# Nanobody substitutions against a type I site-specific deoxyribonuclease

The target is a type I site-specific deoxyribonuclease from Paracoccaceae.

Target sequence, possibly a single domain: MAWTSESDLETWMLARLDGLGYACGHGADISPEMRDPERRNFHDAILRKVFAASVRRLNPDLPDGAVNEVMAQVSDEVFAGDLISENRRLHGLMVRGVPVTYHLRGEERHDRARLIDWSDEANTWQAFNQVDMVGRSARIPDLVVYLNGLPLVVVELKGVEGADIEAAFNQIETYKGDIPNLFRTTVFSVISDGLNARYGTLSAGLDRFMRWRTIDGETIVPETKGLALETLTKGY

Starting nanobody, numbered sequentially along the chain: QVQLQESGGGLVQAGGSLRLSCAASGNDVSSNANGWYRQAPGKEREFVAAIFRAGTTLYADSVKGRFTISRDNAKNTVYLQMNSLKPEDTAVYYCASITLDYWGQGTQVTVSS

The two are predicted to dock like this:
């Protein structure tokens, strides 16, 4: 049966990601309004419990104080209205690790906490649709892919009718202005009409969005992890 | 090779309840995302509910709070509990293995006023 709406496209993409091992759900599941929420408030883009658990898993010898320092360095906003510089700063931390200082048995220790398992054996990959964000305005991105609780890919889907790739691109640009916190760690954005897809980095204009293989092919979904990890590395 | 068989459809008065079942063979429901879709006469098919491999659920806005998707892995069966039914819920309901793109033949649900 053919897909006929954006809701159907969202569900279809989530099911494909689920089959590939992503933990999938709805943005309401990570809402600040949940009991013991992942996101501290609607401004916050990070899944804080997942991120903390991932930091502990990848750095099992770090004391809690050091883990809290890592959380603060990544979660606290330091950009003064310059999203590109903040994105570069956080990508540097994601690639090289977060510098931490702590005491162990009276000795001062200096380490770099890993945020990503580059062998991709211990990472947590998640995808949620309809992620409700607030910044300059309230916006609801169609689908967000997370790595270890950090937003990594933002996806804007259009139904087959009104397949206007420029409109999807303009929506992503609107999100960057209205909810920039979602893009602090994002590696690339995907725009798609269910048959065709393009992707582009944070600063790319539409003429710089590259063609990806068709969404009906399994290639867009299997390649997302590899492309995201490669893009992070090459950005450094 | 994968087969999905819906059951539990029928005629019910508005405000009533109905439970649909989807018995699967040829694979385990726990290994896939499974869902329910519906199509009313003259309308496009629309998403109703999904359950992912880990048990997380997703619902269309029009059915949230009224419908509940669940599964029983031991019986290899997916369920849709439909409460507070409205005439607008009248449709053929299809069970799907969304991951594998397999569909049942559908079961008619008719809600009378």
């Amino acid at each position: 049966m053919a897909w006929t709406s954006e809701s159907d496209l969202e569900t279809w993409m989530l099911a494909r990601l689920d089959g590939l091992g992503y933990a999938c759900g709805h943005g309401a599941d990570i809402s600040p309004e949940m009991r013991d929420p992942e996101r501290r408030n609607f401004h916050d883009a990070i899944l804080r419990k997942v991120f903390a658990a991932s930091v502990r898993r990848l750095n099992p010898d770090l004391p809690d104080g050091a883990v809290n320092e890592v959380m603060a360095q990544v979660s606290d906003e330091v950009f003064a209205g310059d999203l590109i510089s903040e994105n570069r700063r956080l990508h540097g931390l994601m690639v090289r690790g977060v510098p931490v200082t702590y005491h162990l048995r009276g000795e001062e220790r200096h380490d770099r906490a890993r945020l990503i398992d580059w062998s991709d054996e211990a990472n947590t990959w998640q995808a949620f649709n309809q992620v409700d964000m607030v910044g300059r305005s309230a916006r609801i991105p169609d689908l967000v892919v997370y790595l270890n609780g950090l937003p990594l890919v933002v996806v804007e889907l259009k139904g087959v009718e009104g397949a206007d790739i420029e409109a999807a691109f303009n929506q992503i640009e609107t999100y960057k202005g209205d909810i920039p916190n979602l893009f602090r760690t994002t590696v690339f954005s995907v725009i798609s009409d269910g048959l065709n897809a393009r992707y582009g980095t944070l600063s790319a204009g539409l003429d710089r969005f590259m063609r990806w293989r068709t969404i009906d092919g399994e290639t867009i979904v299997p390649e997302t992890k590899g492309l995201a990890l490669e893009t992070l590395t090459k950005g450094y | 090779q994968v087969q999905l068989q819906e059951s539990g459809g029928g005629l019910v008065q508005a405000g009533g309840s109905l439970r649909l079942s989807c018995a699967a063979s040829g694979n385990d429901v726990s290994s896939n995302a499974n869902g329910w879709y519906r199509q009313a006469p003259g309308k496009e098919r629309e998403f109703v509910a999904a359950i992912f491999r880990a048990g997380t659920t997703l619902y269309a806005d029009s059915v949230k709070g009224r419908f509940t998707i669940s599964r029983d892995n031991a019986k290899n069966t997916v369920y849709l509990q439909m409460n507070s039914l409205k005439p607008e819920d009248t449709a053929v309901y299809y069970c799907a293995s969304i991951t594998l793109d397999y569909w049942g033949q559908g079961t008619q649900v008719t809600v009378s006023s």

Every structure and change in binding described here comes from computation, not measurement.

## Variant 1

Is the binder's combination of F to T at position 52 and L to I at position 58 neutral for binding?

No, it is predicted to be highly detrimental. In the starting CDR2 loop, F52 rests against target L14, D18 and C24, and L58 against target H26. The variant cannot be placed reliably, so lost aromatic packing is only a possible cause.

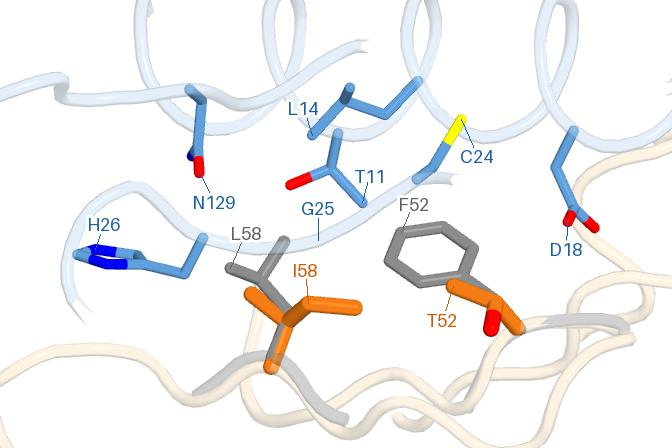
F to T at position 52 and L to I at position 58 are overlaid on the earlier pose near target L14, C24 and H26, with old side chains gray, new ones orange and target residues blue. Each close-up shows one of several predicted models, with close polar atoms joined by dashes; the description keeps to bonds found in a majority of the models.

## Variant 2

If the budget covers only variants that improve binding, does T to S at position 56 qualify?

It qualifies; predicted binding goes up. In CDR2, T56 only grazes target C24, G25 and D29, whereas S56 hydrogen-bonds to the C24 backbone. Binder F52 also gains contact with target G25. Dropping the methyl group may let the hydroxyl approach more easily. This becomes the running best.

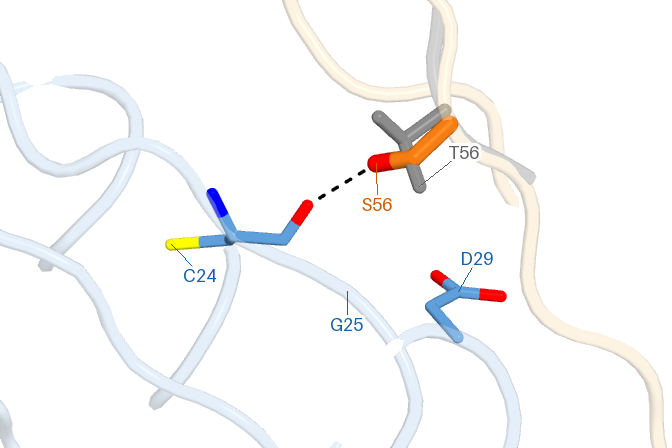
T to S at position 56 is shown beside target C24, G25 and D29.

## Variant 3

With F to W at position 52 and L to Y at position 58, would binding suffer?

Yes, predicted binding would suffer greatly. Binder F52 covers target L14, D18, C24 and G25, while L58 meets target T11 and H26. The larger replacements may crowd this surface, but no dependable placement emerges to confirm it.

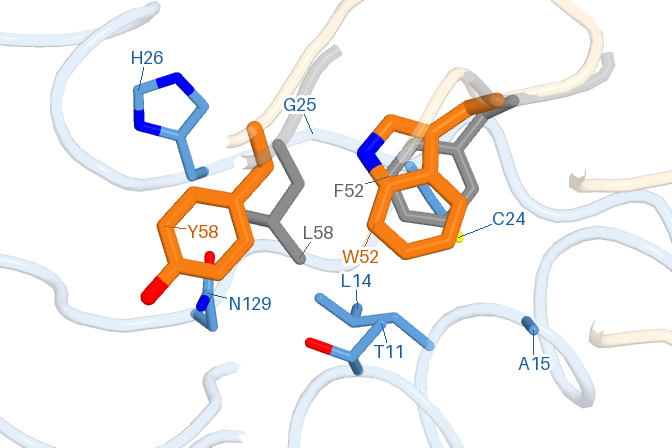
F to W at position 52 and L to Y at position 58 appear near target T11, L14 and H26.

## Variant 4

Which binds more tightly, the variant with D to R at position 101 or the running best?

The running best is predicted to. In CDR3, D101 skims target M1, and R101 only brushes target M1, W3 and W12. Elsewhere, the binder loses the F47 backbone hydrogen bond to target D8, along with packing against target G25 and T11. Arginine seems to offer little in return here.

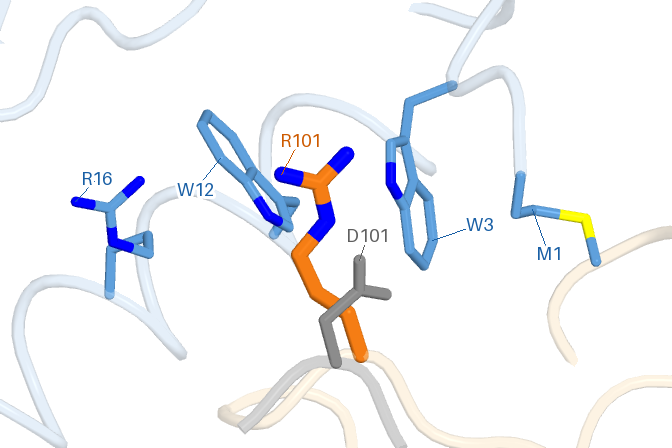
D to R at position 101 is shown with target M1, W3 and W12.

## Variant 5

Is R to L at position 53 a neutral substitution?

No, it is detrimental in the prediction. Both CDR2 residues lie against target D18 and hydrogen-bond to it through their own backbone, but leucine cannot supply arginine's side-chain bond to the D18 backbone. That loss apparently outweighs new contacts with target A15 and M1 elsewhere.

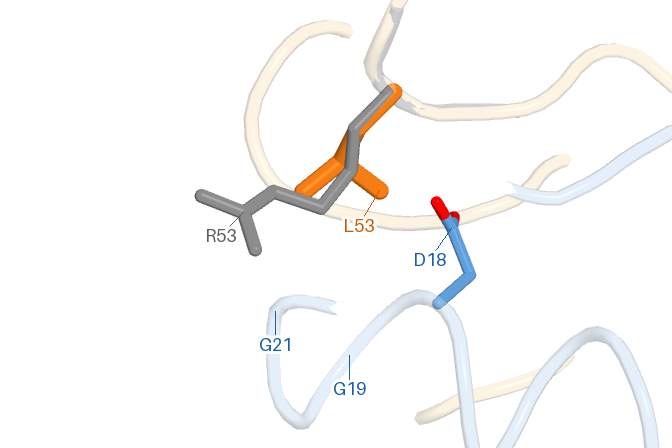
R to L at position 53 appears beside target D18, G19 and G21.

## Variant 6

Does L to F at position 58 with I to H at position 98 earn a place on a budget reserved for improvements?

It does not; computed binding falls steeply. Binder L58 contacts target T11 and H26, and I98 in CDR3 sits against A15 on a target helix. Polar histidine may suit that methyl group poorly, but the variant's placement is uncertain and neither substitution is tested alone.

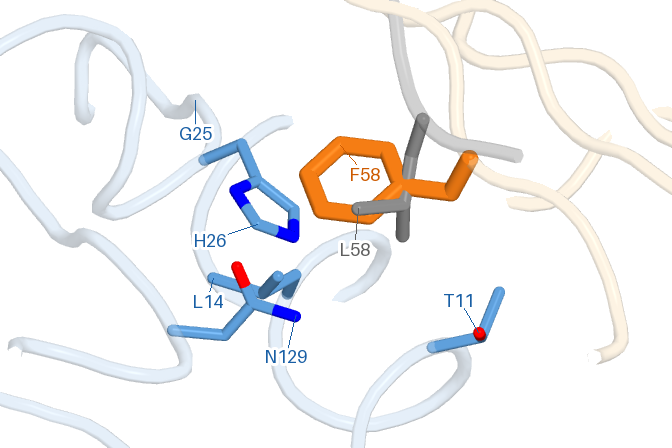
L to F at position 58 is shown near target T11, L14 and H26.

## Variant 7

Would binding suffer from N to R at position 32 together with T to E at position 99?

No, it is expected to improve. Binder T99 lightly touches the target helix, whereas E99 settles against target A15 and R16 and forms a salt bridge with the latter. Position 32 in CDR1 stays peripheral, near target D18, so the charge pair is the likelier contributor. Both substitutions enter the running best.

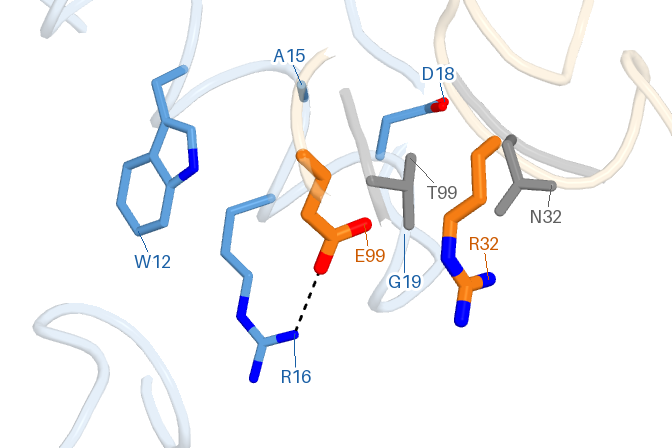
N to R at position 32 and T to E at position 99 appear with target A15, R16 and D18.

## Variant 8

Compare the running best with a variant carrying S to T at position 56 and E to T at position 99: which binds more tightly?

The running best does, by a wide predicted margin. The threonines give up the hydrogen bond to target C24 and the salt bridge to target R16. Packing against target A15 and R16 persists, suggesting that it cannot replace those polar interactions.

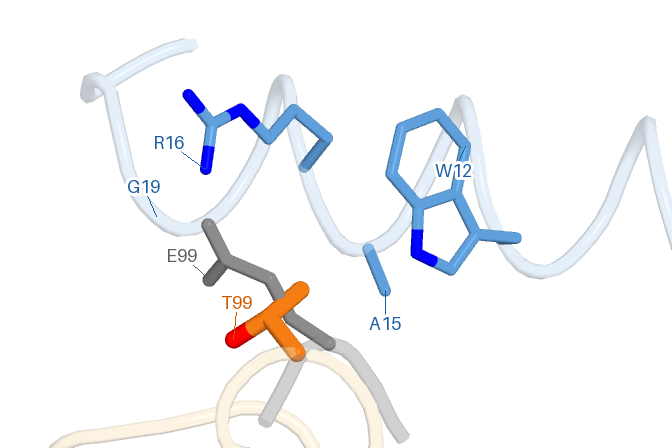
E to T at position 99 is shown beside target A15 and R16.

## Variant 9

Is S to T at position 56 plus E to A at position 99 neutral for binding?

No, modelled binding weakens. The same hydrogen bond and salt bridge disappear, while A99 still contacts target A15 and R16. The contacts do not explain why alanine costs less than threonine does in variant 8.

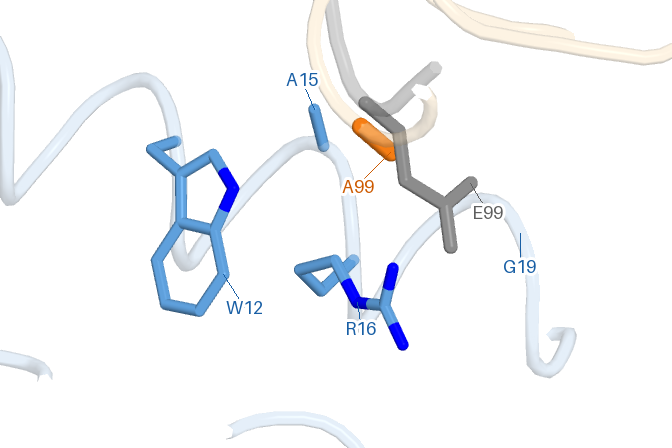
E to A at position 99 appears near target W12, A15 and R16.

## Variant 10

If only improvements merit the expense, does R to K at position 53 with S to F at position 56 qualify?

It does not; predicted binding goes down. K53 preserves arginine's contacts with target D18. F56 lies across target C24, G25 and H26 but lacks serine's hydrogen bond, and binder F52 loses contact with target C24. Exchanging a hydroxyl for bulk is therefore the more plausible cause.

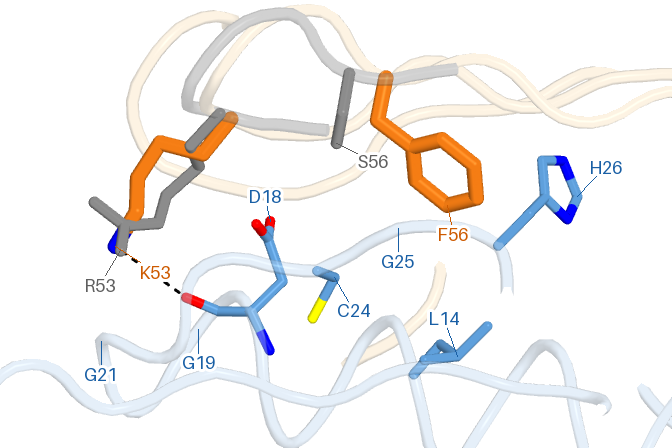
R to K at position 53 and S to F at position 56 are shown with target D18, C24 and H26.

## Variant 11

If I to L at position 98 and D to M at position 101 were made, would binding suffer?

Yes, it is predicted to. L98 keeps isoleucine's contact with target A15 but loses target T11. M101 reaches target W3 and W12, giving up aspartate's packing and hydrogen bond with target M1. Either loss could be responsible.

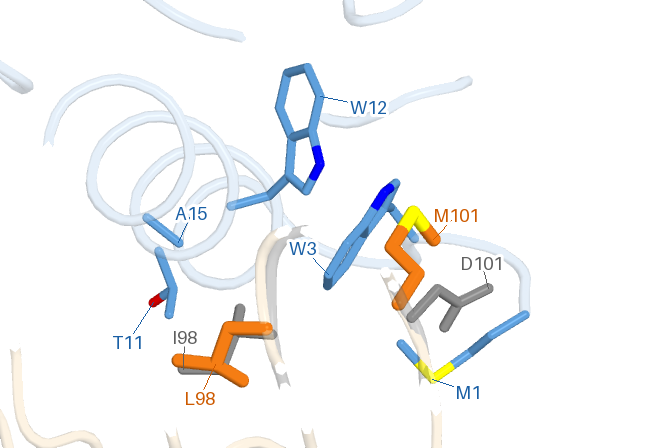
I to L at position 98 and D to M at position 101 appear among target M1, W3, T11, W12 and A15.

## Variant 12

Which holds the target more tightly, the running best or a variant with S to D at position 56 and D to A at position 101?

The prediction strongly favors the running best. D56 loses the hydrogen bond to target C24, perhaps because a carboxylate cannot donate one. A101 bonds to target M1 backbone to backbone, without aspartate's packing. The two effects cannot be separated.

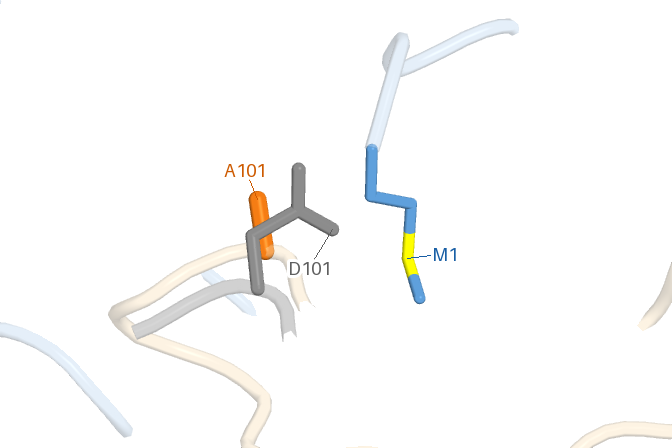
D to A at position 101 is shown beside target M1.

## Variant 13

Is E to T at position 99 neutral on its own?

No, it sharply reduces predicted binding. T99 still rests against target A15 and R16 but cannot form the salt bridge. With binder R32 retained, this supports glutamate as the source of the gain in variant 7.

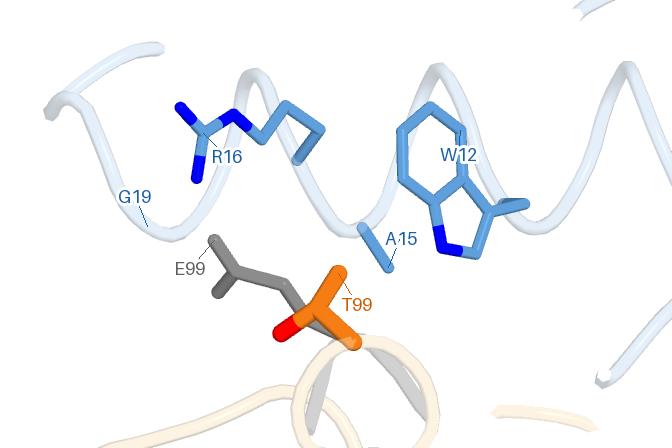
E to T at position 99 appears with target W12, A15 and R16.

## Variant 14

Does E to N at position 99 qualify when only tighter binders are funded?

It does not; expected binding drops a long way. Asparagine is shorter than glutamate and uncharged, so it cannot keep the salt bridge to target R16. That explanation rests on chemistry, since the variant has no trustworthy modelled position.

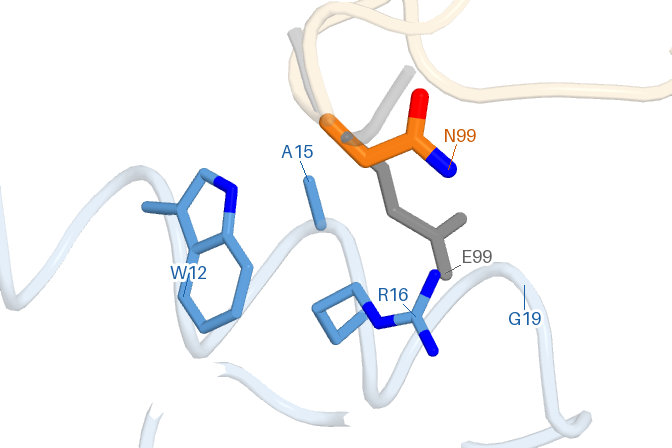
E to N at position 99 is shown near target A15 and R16.

## Variant 15

Would F to Y at position 52 with E to D at position 99 hurt binding?

Yes, computed binding would decline. Y52 keeps target L14 and D18 but trades contact with C24 for A15. D99 retains the packing and salt bridge at target R16. The added hydroxyl or the shorter acid may fit less well, though the contacts do not settle which.

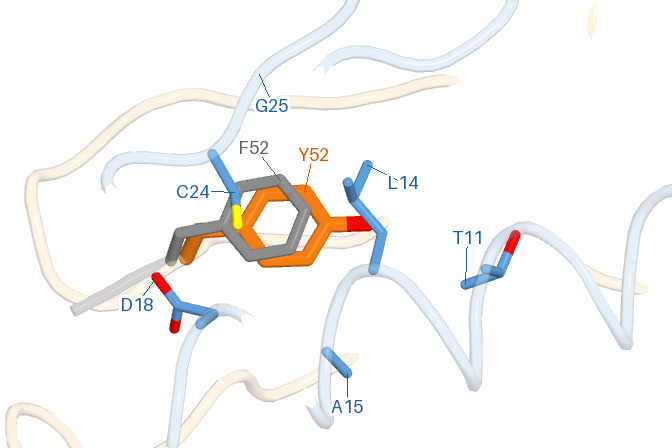
F to Y at position 52 appears among target L14, A15, D18 and C24.

## Variant 16

Compare a variant carrying A to L at position 54 and D to R at position 101 with the running best: which binds more tightly?

The variant is predicted to, and both substitutions are kept. In CDR2, A54 hardly reaches target D18, whereas L54 leans on target A23. Neighboring binder R53 gains hydrogen bonds to the backbones of target G21 and Y22. R101 leaves target M1 to lie against W3 and W12, whose aromatic rings can suit a positive charge. Because R101 alone lowers predicted binding in variant 4, the gain may come from L54 or depend on the changed surroundings.

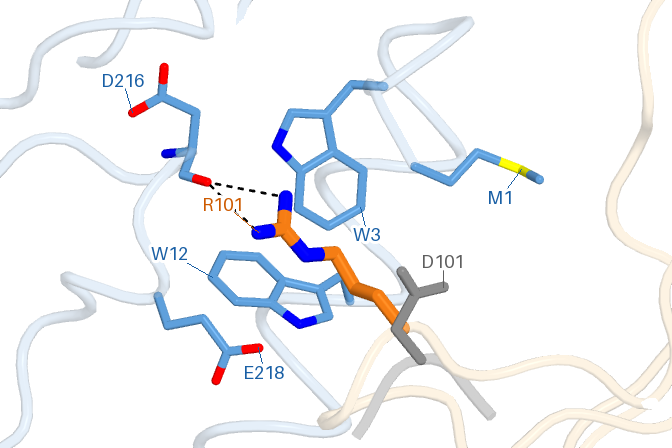
D to R at position 101 is shown with target M1, W3, W12 and E218.

## The overall best design

Variant 16 is the overall best, with far better predicted binding than the start. It carries the new residues R32, L54, S56, E99 and R101.

Final sequence: QVQLQESGGGLVQAGGSLRLSCAASGNDVSSRANGWYRQAPGKEREFVAAIFRLGSTLYADSVKGRFTISRDNAKNTVYLQMNSLKPEDTAVYYCASIELRYWGQGTQVTVSS

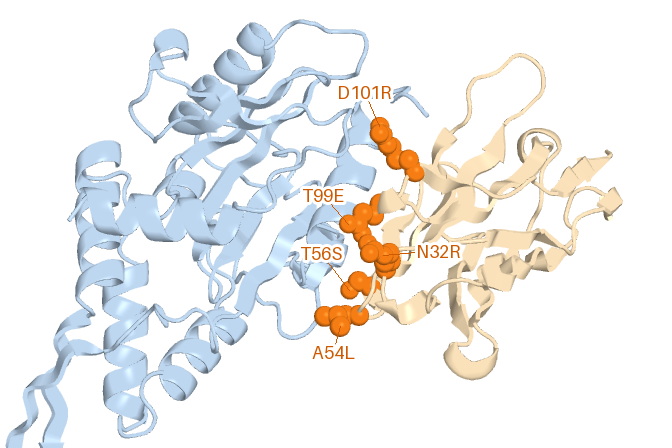
The final complex shows the target in pale blue and the binder in pale orange, with side chains that differ from the start as orange spheres.

## What this target wants from a binder

The predictions most clearly favor three polar binder residues: glutamate at 99 to pair with target R16, serine at 56 to bond with the target C24 backbone, and arginine at 53 to donate hydrogen bonds around target D18.

They also favor keeping the hydrophobic contacts of binder F52 with target L14 and C24, L58 with target H26, and I98 with target T11 and A15, although these positions are only changed in pairs. Binder L54 and R101 are favored together, while R32 has no demonstrated benefit of its own.

The predictions argue against removing the charge at 99, replacing serine with larger residues at 56, putting leucine at 53, or reshaping positions 52 and 58 together.